# A nanobody against a Clostridiaceae DUF4177 domain-containing protein

Target, the DUF4177 domain-containing protein: MYEYKVLKWRFDLNSAEDLEQELNGYASTGWRVFNIIPNLKGSGSFIYGAVNENEATIILERVKKN

Starting nanobody (VHH): QWQLVESGGGLVQAGGSLRLSCTASGFTFSRSTLGWYRQTAGNEREWVALIFMTGDADYADSVKGRFTISRDNAKNTVYLQMNSLKPEDTAVYYCTALSFNSSRTLVNYWGQGTPVTVSS

The two are predicted to dock like this:
């Protein structure tokens, strides 16, 4: 049986090293990446005020111990 | 040169509380995964709690609801607040950090450990 953790990740705020750091942190207690879902939503202004959010939803999974 | 220096261990009666501290240097603390592991005689080290760069935390099932991990990036210090202690919590507690070194290699650093004894 698996358990899941969902986290949001901002690529515009974090380096590749930051992601490597975070994923290996989670992995040290048994989490592994199940899926990465790009979140390319555009909820900002059409003209000039649009917020550029380069983010993804990262779904982690871990085997549940009994 | 890196350092992890634990403090706050000792002898406490069951039901009591202790707060462990670990002060770090020699790596970028704010960009590190910090944590606590513990070890009883004759057993492998087991994880207790981790706190991630983003401030998210994860706990071993055996300590959920009783232990709280926190970090103070301004003081380069990670804490473990241990409440409702049980004799089963008796162990040497090790501070750990996962961080990049100066050679851009991801390294897991370990403190010397601080003993905690919970008497019945």

The site centred on a helical stretch of the target, running from acidic E17, D18, E20 and E22, interspersed with Q21, to N24, G25, Y26 and T29. Target residues K5, W9, N14, W31 and R62 bordered it. Numbering is sequential along each chain and follows no antibody scheme.

All structures and binding effects here were predicted, and experiments might show otherwise. Each mutant was made from the template, the best design so far, which was initially the starting nanobody.

## CDR2 and the acidic helix

The predicted verdict on M53→R, in the binder's CDR2, was much weaker binding. Methionine had rested against target D18 and made a backbone hydrogen bond with target E22. Arginine might seem suited to those acids, but the mutant could not be placed reliably, leaving the cause unclear.

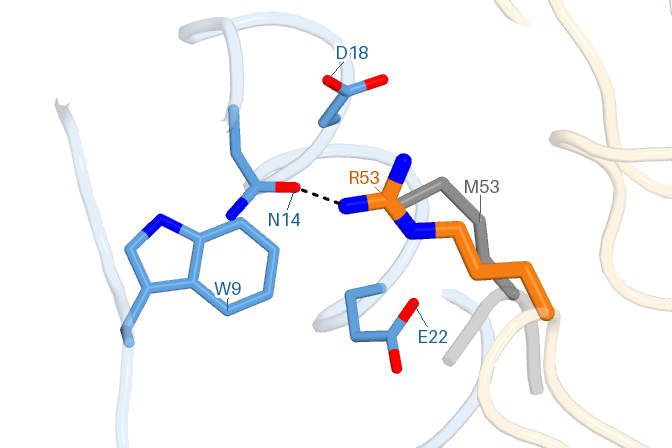
Binder M53→R near target D18 and E22, with the old side chain in gray, the new one in orange and target residues in blue. In every panel, a dashed line is a polar contact in that particular model; the text counts only contacts that most of the models share.

Consider M53→K with the CDR3 mutation F100→Q, a pair that greatly worsened predicted binding. Phenylalanine had lain across target E17, E20 and Q21, and no dependable complex emerged for the mutant. Both positive replacements at binder position 53 had now fared poorly, although losing the ring may also have mattered here.

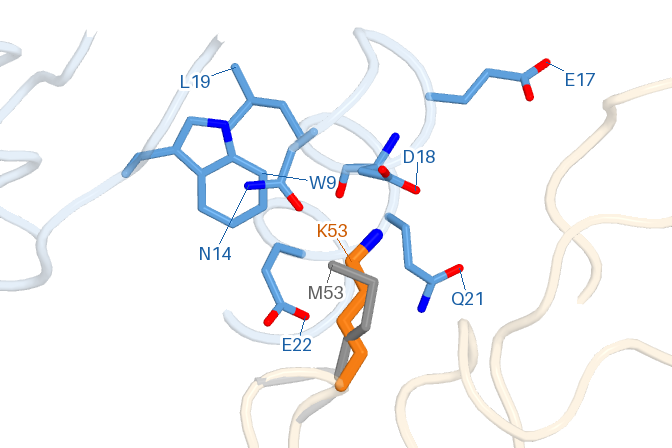
Binder M53→K, overlaid on the template's pose, near target W9, N14, D18 and E22.

With T54→V and D56→N in CDR2, the modelled association seemed to hold. Valine exchanged threonine's hydrogen bonds to target E22 for packing against target W9 and E22. Asparagine kept the hydrogen bond to target Y26 but lost the salt bridge to target K5. Either the lost bonds were dispensable or new packing offset them, and the template was retained.

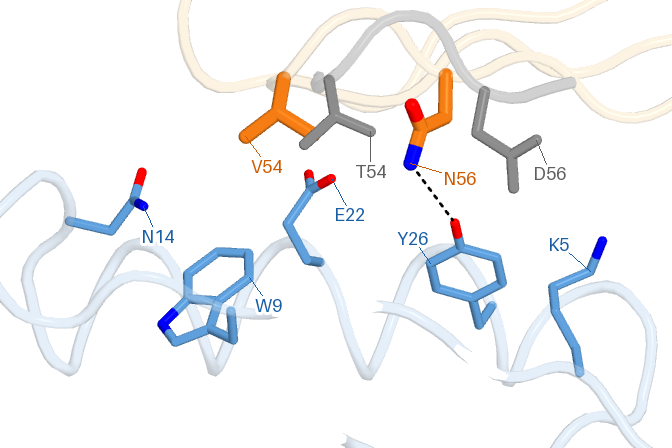
Binder T54→V and D56→N near target K5, W9, E22 and Y26.

## The middle and end of the helix

For framework L50→F with CDR3 S99→G, the computed verdict was steady binding. Leucine had touched target T29, and the larger ring reached target S28 too, while binder position 99 still only grazed target Q21. Binder R31 gained hydrogen bonds as binder T33 and L98 lost theirs, perhaps an even trade. Neither mutation was kept.

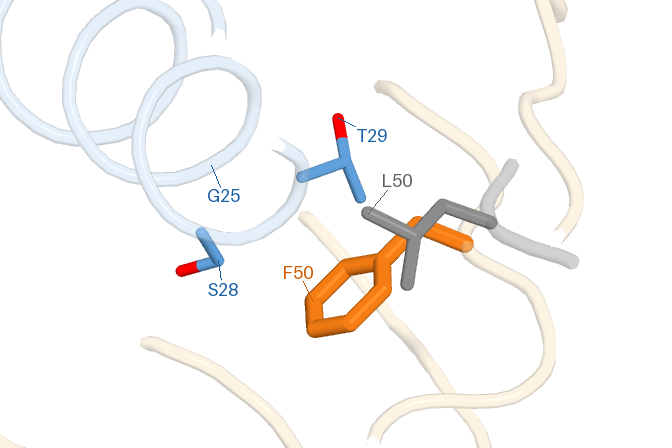
Binder L50→F near target G25, S28 and T29.

Consider S32→L in CDR1, which left predicted binding about the same. Both side chains merely brushed target Q21, so the added bulk probably found little to bury against. Nearby hydrogen bonds shifted, and the template kept serine.

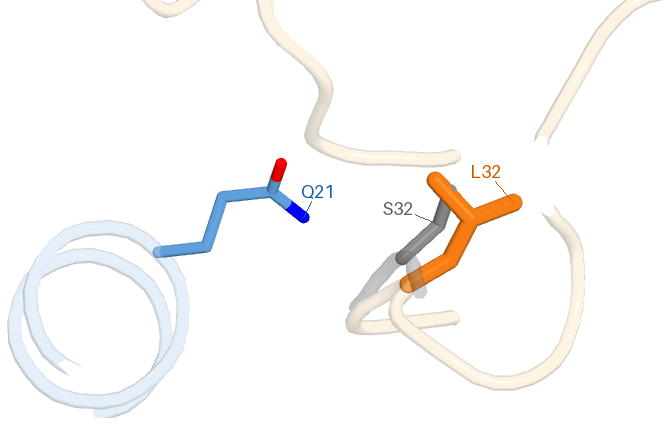
Binder S32→L beside target Q21.

With D58→T in CDR2, the modelled association deteriorated sharply. Aspartate had hydrogen-bonded to target W31 and formed a salt bridge with target R62. The mutant had no trustworthy bound arrangement, plausibly because neutral threonine could not replace that charge pairing.

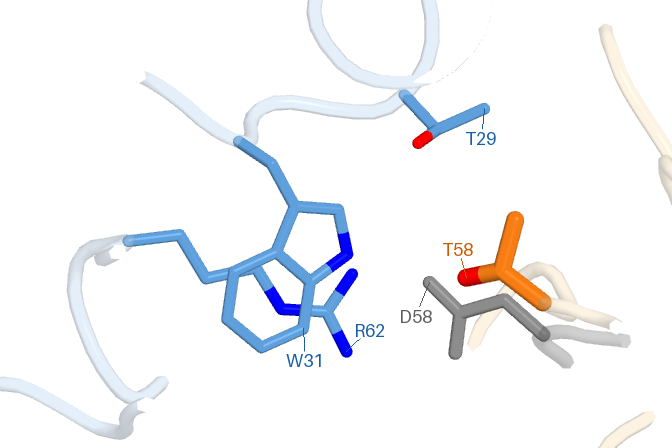
Binder D58→T near target T29, W31 and R62.

The predicted verdict on L98→S in CDR3 was little change in binding. Leucine had packed against target N24 and made a backbone hydrogen bond with target Q21, which serine scarcely reached. Binder T33 also lost contacts, but new hydrogen bonds from binder R31 may have compensated. Serine was not adopted.

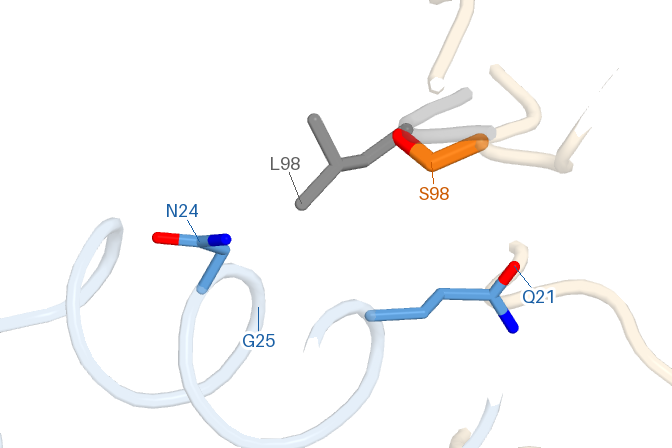
Binder L98→S near target Q21, N24 and G25.

Consider S32→Q and T33→H in CDR1, which together made expected binding far worse. Binder S32 had been peripheral, whereas T33 had hydrogen-bonded to target Q21 and sat against target G25. Histidine may have been too bulky so near the helix, but the mutant's position was uncertain and neither mutation was tested alone.

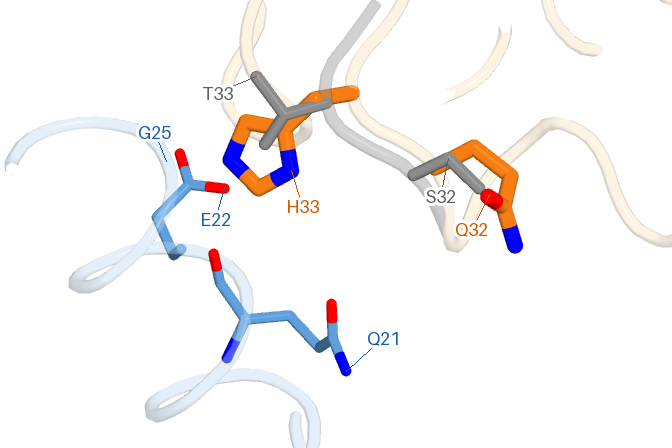
Binder S32→Q and T33→H near target Q21, E22 and G25.

## The binder's rings and their neighbours

With F52→K in CDR2 and F100→Q in CDR3, the computed association fell steeply. Binder F52 had covered target G25 and Y26, where glycine's lack of a side chain lets a ring approach closely. No convincing complex was found. Replacing both rings with flexible polar chains probably removed useful packing, though their shares could not be separated.

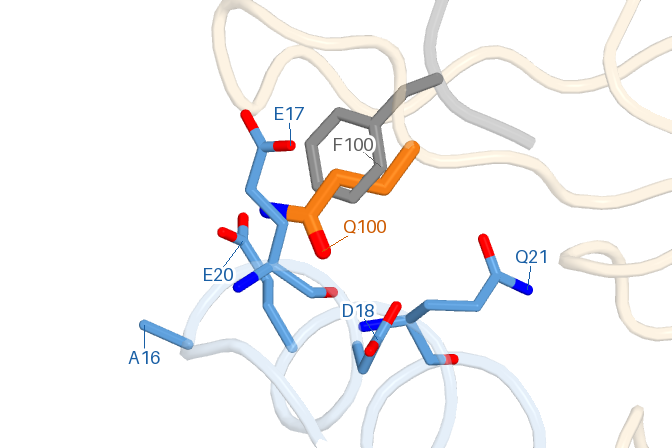
Binder F100→Q, overlaid on the template's pose, near target E17, E20 and Q21.

For T33→I in CDR1 with F100→Y in CDR3, the predicted verdict was improved binding. Isoleucine gave up threonine's hydrogen bond to target Q21 and packed against target Q21 and E22, whose carbon stems offer nonpolar surface. Tyrosine preserved the ring's contact with target E17 and added a hydrogen bond to target E20, as its hydroxyl allows. Elsewhere, binder R31 gained hydrogen bonds while binder T54 and L98 lost theirs. Either mutation could have driven the gain, and both entered the template.

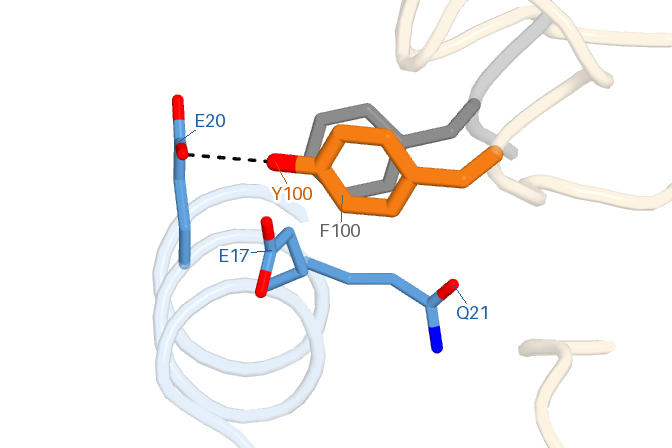
Binder F100→Y near target E17, E20 and Q21.

Consider A57→I in CDR2, which improved predicted binding further. Like alanine, isoleucine hardly touched target K5, and binder M53 lost its packing against target N14, so the contacts did not explain the gain. The template now carried I33, I57 and Y100.

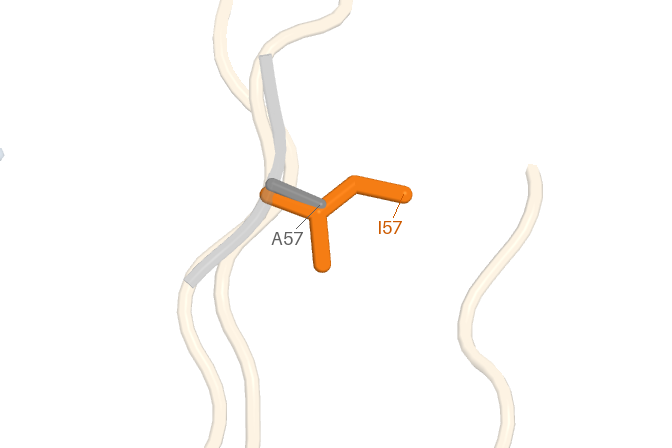
Binder A57→I, with no target residue close enough to be drawn.

## CDR3 along the helix

With L98→N, the modelled association weakened. In this template, the CDR3 leucine had packed against target Q21 and N24, whereas asparagine offered only a backbone hydrogen bond to Q21. Binder R31 also lost its bond to target N14, and binder I33 its packing on target E22. Since serine had been tolerated earlier, the cost may have depended on the newer template or on these neighbouring losses.

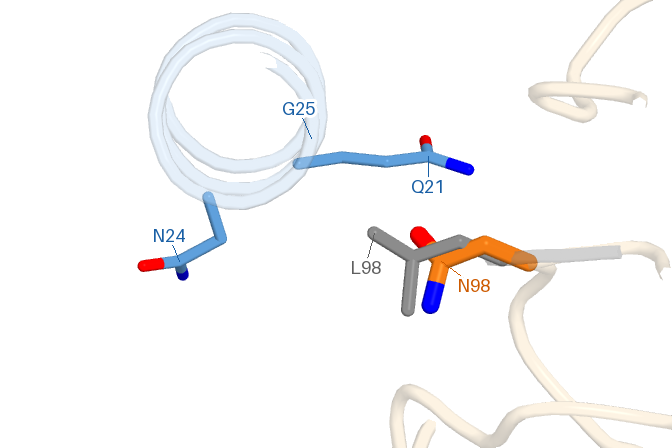
Binder L98→N near target Q21, N24 and G25.

The computed verdict on CDR1 I33→V with CDR3 R104→G was poorer binding. Valine still lay against target Q21 and E22, but glycine lost arginine's salt bridge to target E17 and made no lasting contact. That loss was the likelier cause, although the smaller valine or a more flexible loop could have contributed.

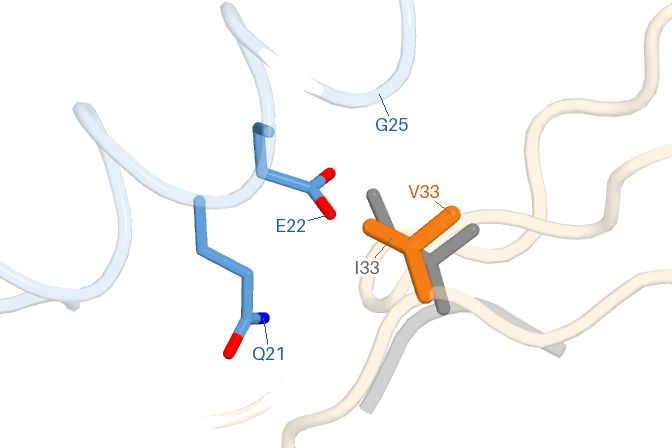
Binder I33→V near target Q21, E22 and G25.

Consider F52→V in CDR2 with L106→N in CDR3, which severely reduced predicted binding. The ring had spanned target E22, G25 and Y26, and leucine had touched target Q21. The mutant could not be positioned with confidence. As with lysine at binder position 52, a need for the ring was suggested, but a second mutation clouded the inference.

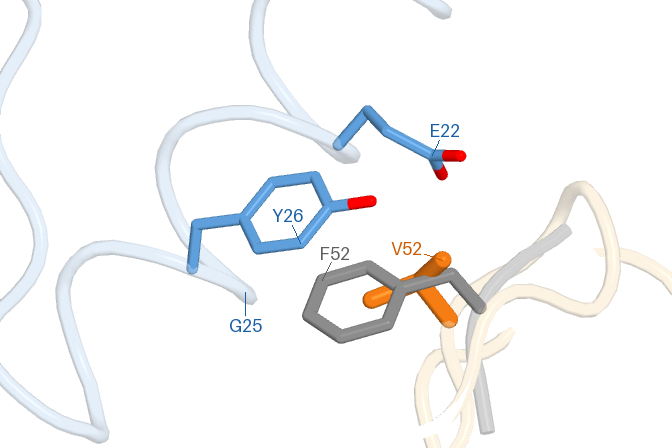
Binder F52→V near target E22, G25 and Y26.

## Around target N14 and D18

With R31→Y in CDR1, the expected association became far weaker. Arginine had formed a salt bridge with target D18 and a hydrogen bond with target N14. Tyrosine retained only the backbone hydrogen bond to target Q21, which needs no particular side chain. Contacts gained elsewhere apparently could not make up for the long, positive arginine.

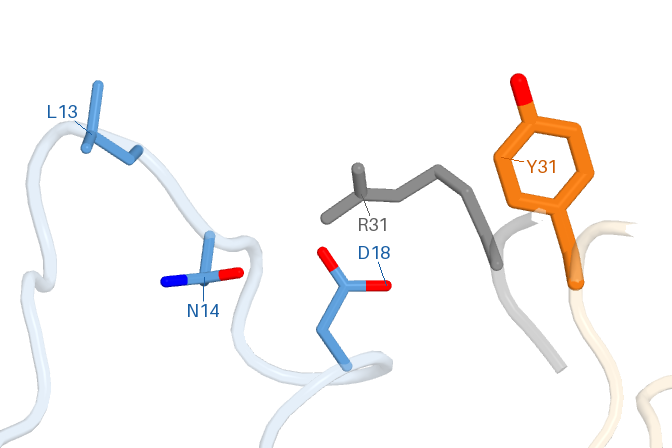
Binder R31→Y near target L13, N14 and D18.

For R31→I in CDR1 with T54→Y in CDR2, the predicted verdict was much worse binding. Isoleucine likewise kept only the backbone bond to target Q21. Threonine had just skimmed target W9 and E22, while tyrosine packed against target W9 and N14 and hydrogen-bonded to the latter. These additions did not rescue the mutant, consistent with a need for binder R31.

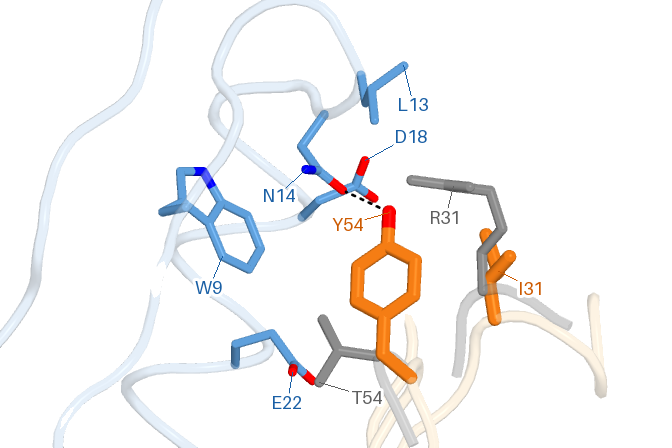
Binder R31→I and T54→Y near target W9, N14, D18 and E22.

## Around target Y26 and K5

Consider F52→Y and I57→L in CDR2, which lowered computed binding greatly. Tyrosine kept the ring's packing on target E22, G25 and Y26 and added hydrogen bonds to the backbone of G25 and Y26. Leucine, like isoleucine, made only marginal contact with target K5. The contacts did not account for the loss. Burying a hydroxyl may have been costly, but binder position 57 had already mattered without an evident reason.

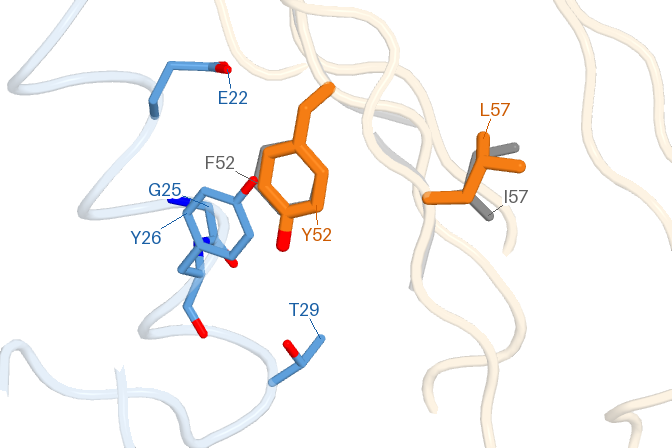
Binder F52→Y and I57→L, with target E22, G25, Y26 and T29.

With D56→V in CDR2, the modelled association declined. Valine leaned on target Y26 but lost aspartate's hydrogen bond to it and the salt bridge to target K5. Asparagine had earlier been tolerated while keeping only the hydrogen bond, so polarity may have mattered more than charge, although that mutant had a different template and also carried T54→V.

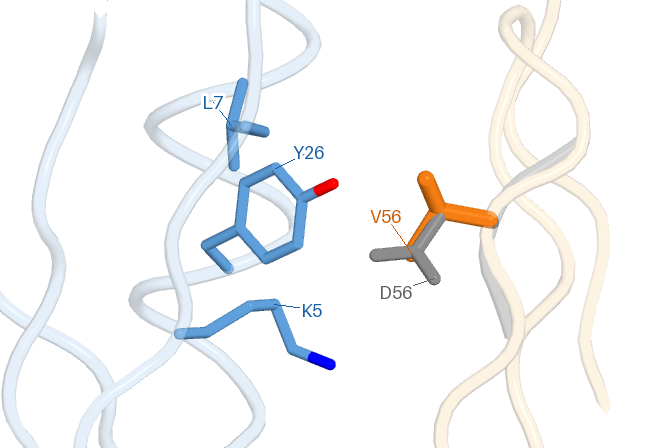
Binder D56→V near target K5, L7 and Y26.

## The interface as a whole

The best design combined T33→I, A57→I and F100→Y. It was predicted to bind far better than the starting nanobody, with moderate confidence in its modelled interface.

Final nanobody: QWQLVESGGGLVQAGGSLRLSCTASGFTFSRSILGWYRQTAGNEREWVALIFMTGDIDYADSVKGRFTISRDNAKNTVYLQMNSLKPEDTAVYYCTALSYNSSRTLVNYWGQGTPVTVSS

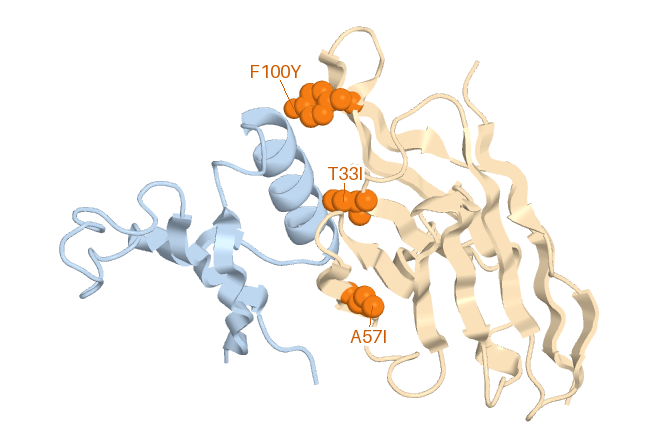
The final complex, with the target in pale blue, the binder in pale orange and side chains that differ from the start as orange spheres.

The predictions favored a binder that laid nonpolar side chains along the target helix and surrounded them with matching polar groups. The clearest preferences were for binder R31, facing target N14 and D18, and binder D58, facing target W31 and R62. Binder position 56 appeared to need a hydrogen-bonding group for target Y26, and position 104 probably a positive charge for target E17. Along the helix, the favored binder residues were M53, L98 in the later template and, on the evidence of paired mutations, aromatic F52 and the combination of branched I33 with hydroxyl-bearing Y100. Binder I57 helped for reasons that remained unclear.

The predictions argued against a positive charge at binder position 53, neutral replacements at 31 or 58, and valine at 56. Less certainly, they disfavored histidine at 33 and each tested replacement of F52, even tyrosine.